# Designing a nanobody against a bacterial lipocalin-like protein

The target, a bacterial lipocalin-like domain-containing protein: MKKWFLVCLIFVTPLALADGHGDLGLEKRQPDAPMNVTSVVLGEDVTSVSAEGDMEGYGKVYVTYHLSYNAARTGGTVDGQGRGFTPDGYASGRFQGFWELVDGVVVMRNVVNITDNTMNLDVIKFNPLTRELVVQAYILK

The starting nanobody: QVQLQESGGGLVQAGGSLRLSCAASGSTIRTVIMGWYRQAPGKQREFVAISAGEMILYAGSVKGRFTISRDNAKNTVYLQMNSLEPEDTAVYYCNVLPPADSYWGQGTQVTVSA

In silico complex, binder last:
């Protein structure tokens, strides 16, 4: 019998998020941001997912994730960009990270470099069956 | 089960260099964000360097002196530490980002003498 529970190597993210005892627990930059997926473009080596939604502090956000495949085709690398717009200005972010399938959900973990010199860890969960996409942004600096 | 083994620490005079290694087993580092962390006596553990593809973040106190790198074929992450200062004295650890509590190993001691 396969030990499916060992796939929980990816579950390491919840443990770090729960610890607030002065250790390296990450703080949220903002509440979880549900996004509307606007396209899924399939390529041979890359799938591109675009989405839009409101993110506190960034305004109206447009983002595209480029998911490349590893050899097993159950995960790989992510890169892309986002733009946020408010009446008074805009912000831009570039990111890189990794993705994997976890129980049919695409989970991405990206380091985001924003033009105001802040950085986030973004944890993104994209369910391709429901088209739900949620961004969880954590402060890196 | 993932195991991370730090090595390469030691005693060095100020201005010297060391290269730390983090060998991973049980899973590949190719698809995760890896980081170096350190803890000085009496202080909280702090991040030192993070690598996610080409996106690299250094703590301000080490920027310009330390370099993180990967060798995916060896499943190993490195921290090249140059121009070491006594304030760099700490136990150094590697982990994923966010850190997993079960992955903290013994670390490797770096001691920088004046």
């Amino acid at each position: 019998m396969k030990k499916w529970f060992l796939v929980c190597l990816i579950f390491v993210t919840p443990l770090a998020l729960a610890d607030g005892h002065g250790d390296l627990g990450l703080e949220k930059r903002q509440p979880d941001a549900p996004m509307n997926v606007t396209s899924v473009v399939l390529g041979e080596d890359v799938t591109s997912v675009s989405a839009e939604g409101d993110m506190e502090g960034y305004g109206k956000v447009y983002v595209t994730y480029h998911l490349s495949y590893n050899a097993a085709r159950t995960g790989g690398t992510v890169d892309g960009q986002g733009r946020g717009f408010t009446p008074d200005g805009y912000a831009s972010g570039r990111f890189q990270g990794f993705w994997e399938l976890v129980d049919g959900v695409v989970v991405m973990r990206n380091v985001v470099n924003i033009t105001d010199n802040t950085m986030n860890l973004d944890v993104i969960k994209f369910n391709p069956l429901t088209r739900e996409l949620v961004v969880q942004a954590y402060i890196l600096k | 089960q993932v195991q991370l083994q730090e090595s390469g620490g030691g005693l060095v005079q100020a201005g010297g260099s060391l290269r730390l290694s983090c060998a991973a087993s049980g899973s590949t580092i190719r698809t995760v964000i890896m980081g170096w962390y350190r803890q000085a006596p009496g202080k909280q553990r702090e991040f030192v360097a993070i690598s996610a593809g080409e996106m690299i973040l250094y703590a301000g106190s080490v920027k310009g002196r330390f370099t993180i790198s990967r060798d995916n074929a060896k499943n190993t992450v490195y921290l090249q530490m140059n121009s070491l200062e006594p304030e760099d004295t700490a136990v150094y650890y590697c982990n994923v980002l966010p850190p997993a509590d079960s992955y903290w190993g013994q670390g490797t001691q770096v001691t920088v003498s004046a």

The site is a face of target strands bearing Arg94 to Glu100, Arg109 to Asn113, Met119, Leu121 and Leu140, bordered by a loop around Leu24. The nanobody approaches mainly with its binding loops, CDR1, CDR2 and CDR3. Numbering runs sequentially along each chain, with no antibody scheme.

Every structure and outcome here comes from computer prediction rather than experiment. All mutations are in the binder, and each design is compared with the working design, the best so far.

## The three binding loops

Problem: What does P99H, in CDR3, do to the starting nanobody?

Solution: It is predicted to destabilize the complex greatly. Pro99 only grazes the target's Leu24, yet with histidine no reliable placement emerges. The contacts do not explain this; proline's rigid ring may shape the loop.

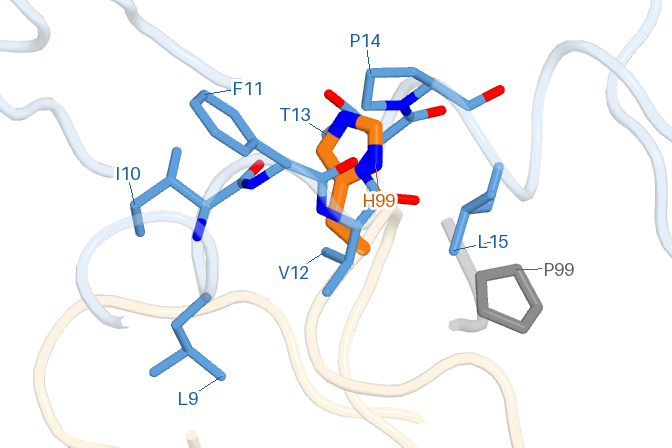
P99H overlaid on the earlier pose near target Leu9 to Leu15, with the old side chain gray, the new one orange and target residues blue. Throughout, dashed lines are the polar contacts of just the one model drawn; a bond that most other predictions lack is treated as absent in the text.

Problem: How does G53Y, in CDR2, fare?

Solution: It is predicted to bind far better and becomes the working design. Gly53 hardly reaches the target's Gln96 and Phe98, whereas tyrosine rests against both and Thr77. A side chain probably helps cover this patch, though the binder also repositions, changing other contacts.

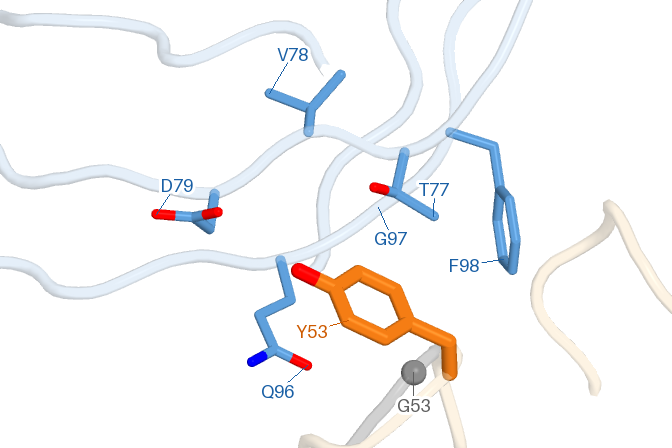
G53Y with target Thr77, Gln96 and Phe98.

Problem: What follows from I33E/I50S, in CDR1 and CDR2?

Solution: Predicted binding is sharply reduced. Ile33 lay against the target's Phe98 and Arg109 to Val111, and Ile50 against its Val111 and Leu140. The mutant finds no dependable pose. Polar side chains probably suit this largely greasy surface poorly, but either mutation could be responsible.

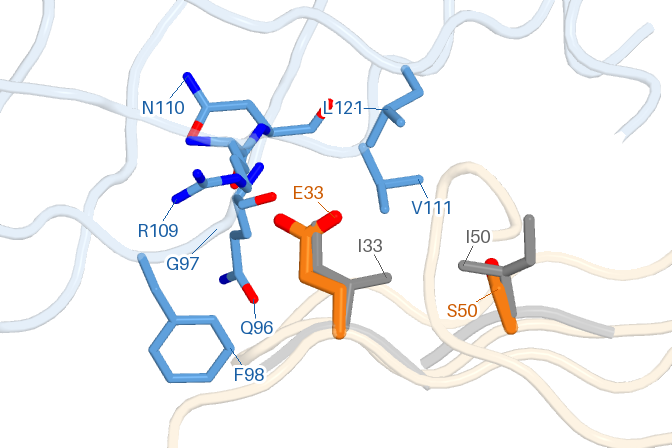
I33E/I50S overlaid on the earlier pose, with target Phe98, Arg109 and Val111.

## CDR2 along the strands

Problem: What happens with I50P/Y53G?

Solution: Expect a much weaker binder. Pro50 keeps the target's Val111 but trades Leu140 for Met119, while Gly53 merely brushes Phe98. The binder moves, and its Glu54 loses a backbone hydrogen bond to the target's Gln96. Undoing the tyrosine probably hurts, and proline may distort the backbone.

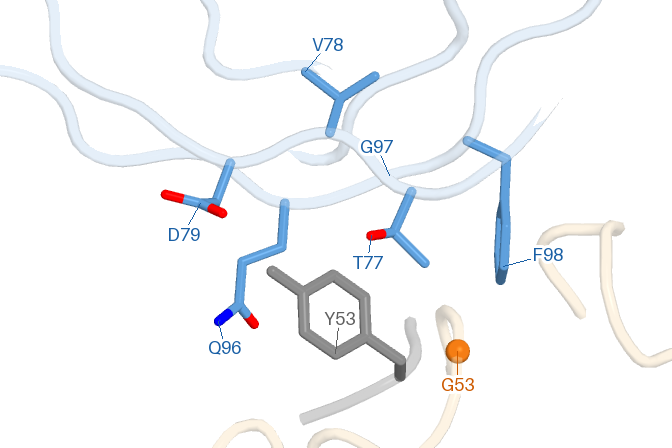
Y53G with target Thr77, Gln96 and Phe98.

Problem: How does Y53E compare?

Solution: The complex is predicted to be strongly destabilized. Glutamate still meets the target's Thr77 and Phe98 but loses Gln96, and the binder shifts. A negative charge may be unwelcome beside an aromatic ring and the target's nearby Asp79.

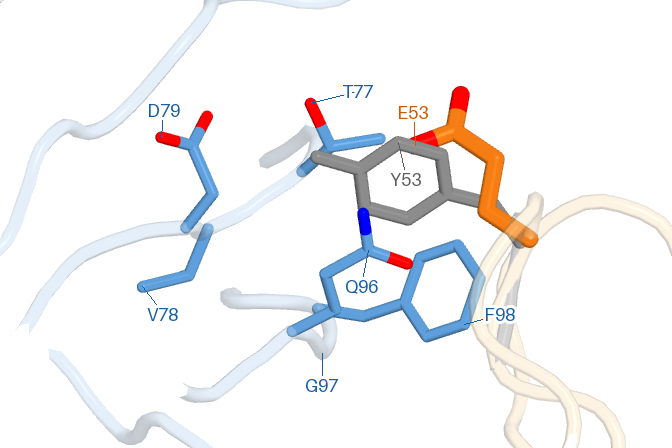
Y53E with target Thr77, Asp79, Gln96 and Phe98.

Problem: What is the effect of M55Y/Y58A?

Solution: This design is predicted to bind far worse. Met55 lies along the target's Arg94, Phe95, Gln96 and Val111, with a backbone hydrogen bond to Gln96. Tyrosine loses that bond and Arg94 as the binder moves, and Ala58 gives up a faint contact with target Met119. Flexible methionine may fit better than a ring, though neither mutation is tested alone.

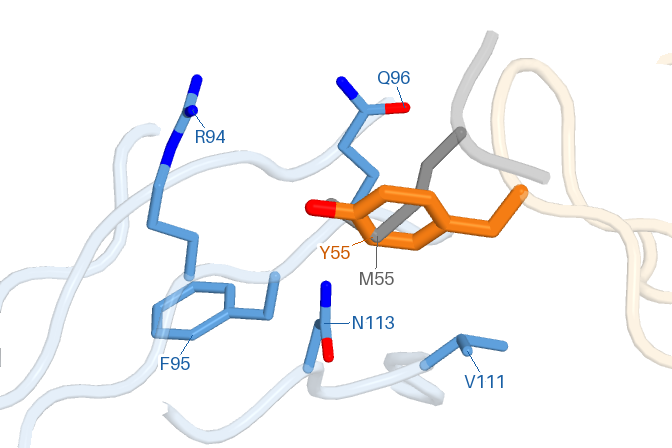
M55Y with target Arg94, Phe95, Gln96 and Val111.

Problem: Where does A52V/Y53S lead?

Solution: Predicted binding falls steeply. Ala52 touched the target's Gln96; valine adds Gly97, Phe98 and Val111, while Ser53 only skims the patch that tyrosine covered. The binder's Met55 also loses target Arg94. Extra contacts are no guarantee: valine may crowd the strand, but its effect cannot be separated from serine's.

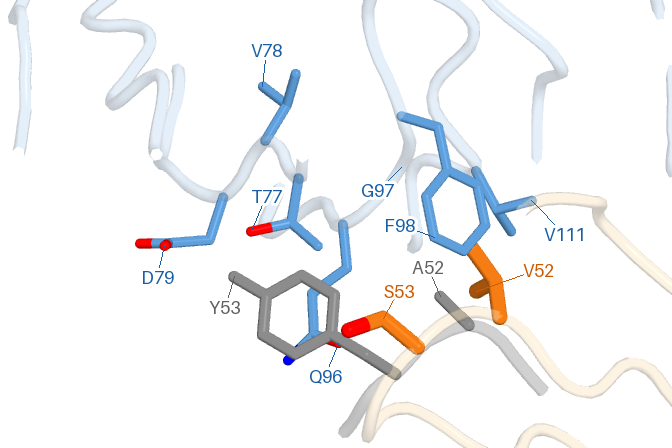
A52V/Y53S with target Thr77, Gln96, Phe98 and Val111.

## CDR3 at the edge of the site

Problem: What does P98S do?

Solution: Predicted binding is improved, and P98S joins G53Y in the working design. Pro98 leaned on the target's Arg109 and Leu121; serine instead makes a backbone hydrogen bond to Arg109. The binder's Leu97 also gains target Leu24. Removing the ring plausibly frees the backbone to form that bond.

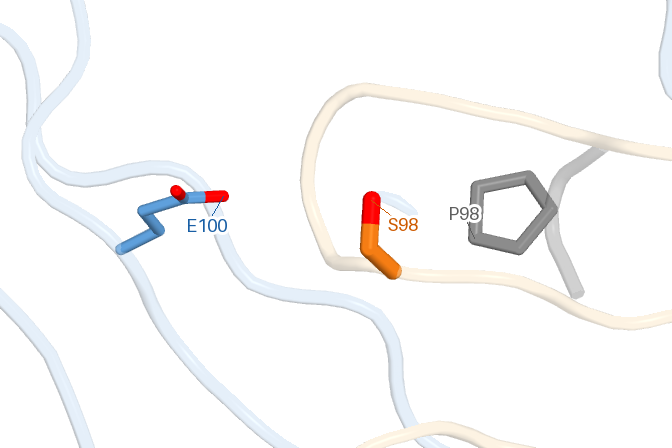
P98S, with the old binder overlaid on the new pose, near target Glu100.

Problem: How does S102F fare?

Solution: Predicted binding is essentially unchanged, so serine stays. Ser102 sat against the target's Gly22, while phenylalanine reaches Asp23 and Leu24. Elsewhere, binder Tyr53 gains a hydrogen bond to target Asp79 and binder Ala52 loses target Val111. These changes may cancel.

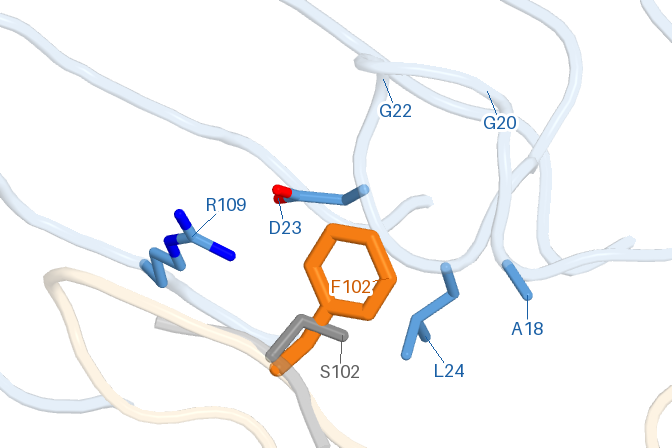
S102F with target Gly22, Asp23 and Leu24.

## CDR1 and CDR2 around the target's Phe98

Problem: What comes of T31S/Y53L?

Solution: The pair is predicted to stabilize the complex, and both enter the working design. In CDR1, Ser31 touches the target's Phe98 as threonine did. Leu53 keeps tyrosine's contacts with Thr77, Gln96 and Phe98 but lacks the hydrogen bond it had acquired to the target's Val78 backbone. That bond appears dispensable, and the contacts do not account for the gain.

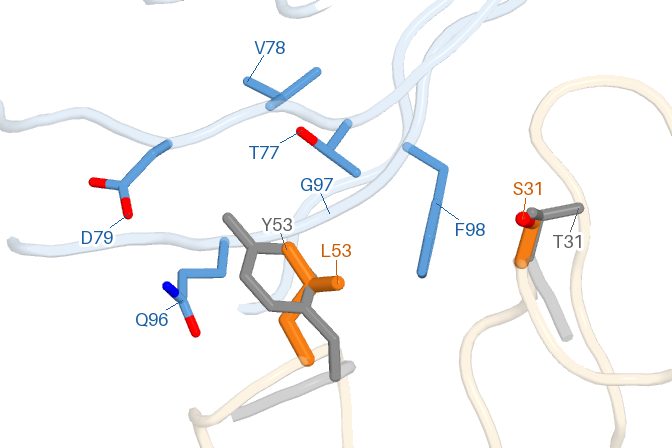
T31S/Y53L with target Thr77, Val78, Gln96 and Phe98.

Problem: What about I50L/L53I, which exchanges two isomers?

Solution: It is expected to be a weaker binder. Position 50 still meets the target's Val111 and Leu140, and position 53 its Thr77, Gln96 and Phe98. With the same partners, side-chain branching at either position may be the cause.

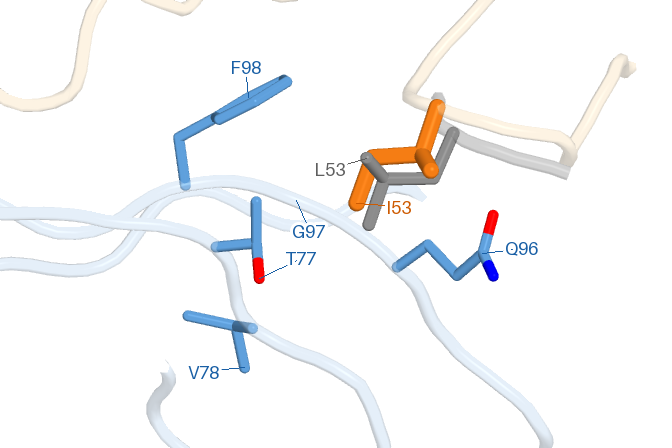
L53I with target Thr77, Gln96 and Phe98.

## CDR3 and the central strands

Problem: What results from P99T/S102L, both in CDR3?

Solution: The complex is predicted to be much less stable. Pro99 by now nestles against the target's Phe98, Trp99, Glu100 and Val107, and its backbone hydrogen-bonds to Arg109. Threonine keeps only Trp99 and Glu100, hydrogen-bonding to the latter. Leu102 trades serine's bond to the target's Asp23 backbone for contact with Leu24, and binder Asp101 loses its backbone bond to Arg109. Either mutation could be disrupting these polar anchors.

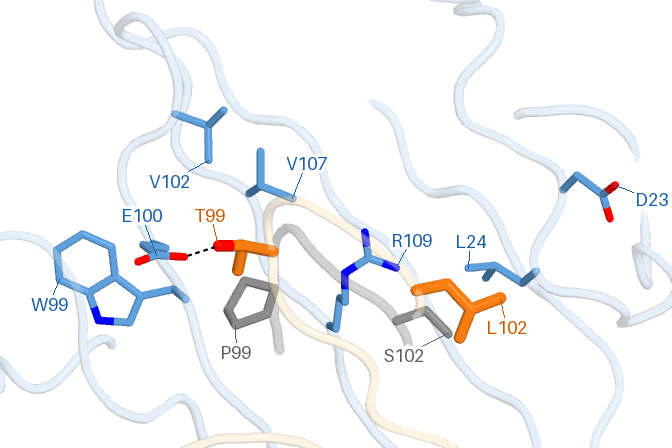
P99T/S102L with target Asp23, Leu24, Trp99, Glu100 and Arg109.

Problem: How does A52G, in CDR2, compare?

Solution: Predicted binding is reduced. Alanine's methyl group rests on the target's Val111, whereas glycine scarcely reaches Val111 or Phe98. The methyl probably fills a small space and may also steady the loop.

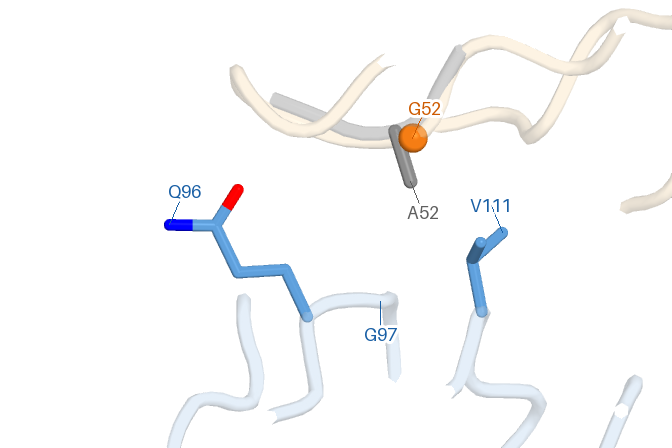
A52G with target Gln96, Gly97 and Val111.

Problem: What does S102Y do in CDR3?

Solution: It is predicted to bind much worse. Tyrosine replaces the hydrogen bond to the target's Asp23 backbone with contacts to Leu24, Leu26 and Leu121. The binder shifts, and its Ser31 and Ile33 lose target Phe98 and Arg109, respectively. Phenylalanine was tolerated earlier, so size alone is no explanation; the hydroxyl or the changed background may matter.

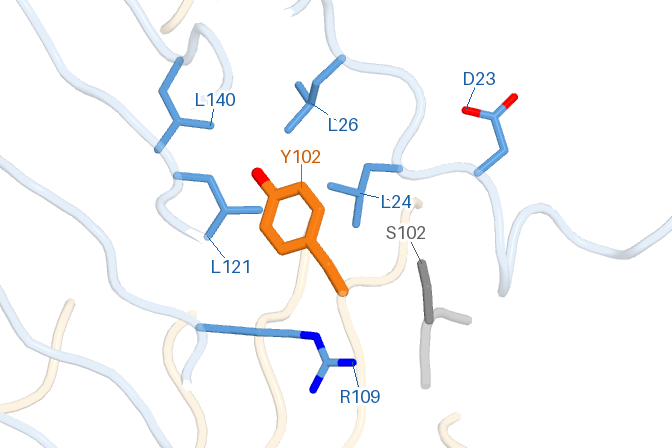
S102Y with target Asp23, Leu24, Leu26 and Leu121.

Problem: What is the effect of L53S, in CDR2?

Solution: Predicted binding stays about level, and leucine is kept. Serine retains the target's Gln96 but loses Thr77 and Phe98. Bulk here therefore seems unnecessary in this background, which casts suspicion on valine in A52V/Y53S.

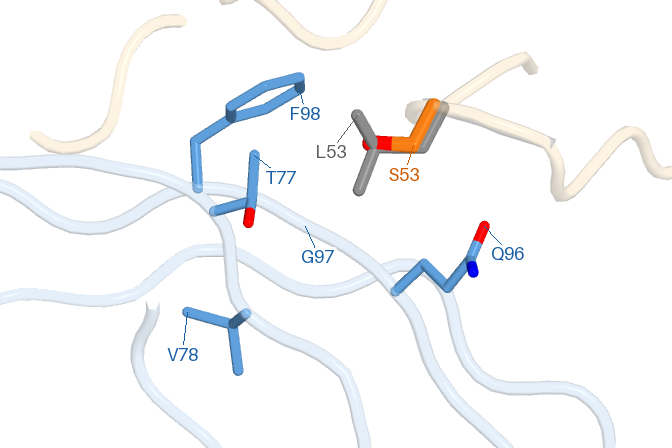
L53S with target Thr77, Gln96 and Phe98.

Problem: What happens with S31T/A52G, in CDR1 and CDR2?

Solution: This is expected to be a far weaker binder. Thr31 still touches the target's Phe98, but Gly52 loosens its hold on Val111, and binder Leu53 loses Phe98. The drop exceeds that of A52G alone, suggesting that serine is preferable at 31, at least alongside Gly52.

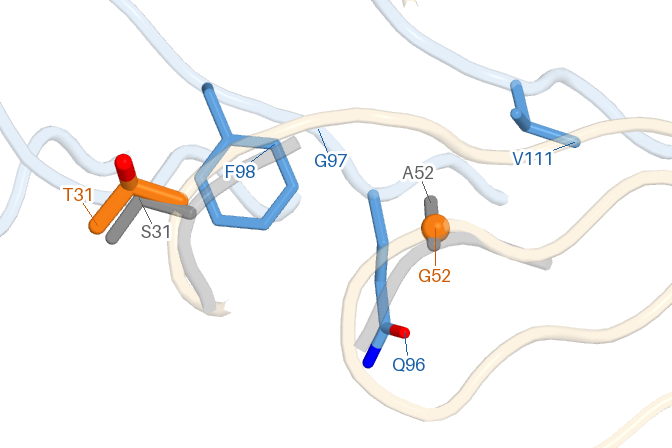
S31T/A52G with target Gln96, Phe98 and Val111.

## The whole interface

The best design carries T31S/G53L/P98S. It has a confidently modelled interface and is predicted to bind far better than the start.

Its sequence: QVQLQESGGGLVQAGGSLRLSCAASGSTIRSVIMGWYRQAPGKQREFVAISALEMILYAGSVKGRFTISRDNAKNTVYLQMNSLEPEDTAVYYCNVLSPADSYWGQGTQVTVSA

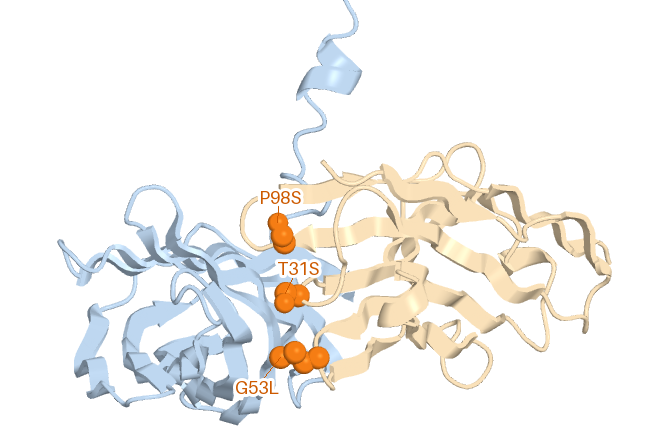
The final complex, with the target pale blue, the binder pale orange and side chains that differ from the start as orange spheres.

The predictions favor a nonpolar core over the target's Phe98, Val111, Met119 and Leu140, supplied by the binder's Ile33, Ile50, Ala52, Met55 and Leu57. Backbone hydrogen bonds flank it, from binder Glu54 and Met55 to target Gln96, and from binder Ser98, Pro99 and Asp101 to target Arg109.

They also favor an uncharged side chain at 53, where leucine, tyrosine and serine can each serve, along with alanine at 52, serine at 98, proline at 99 and probably serine at 31. Serine suffices at 102. They disfavor glutamate at 53, glycine at 52, histidine at 99 and tyrosine at 102. Polar replacements at 33 and 50 and a ring at 55 also look risky, though that evidence comes only from paired mutations.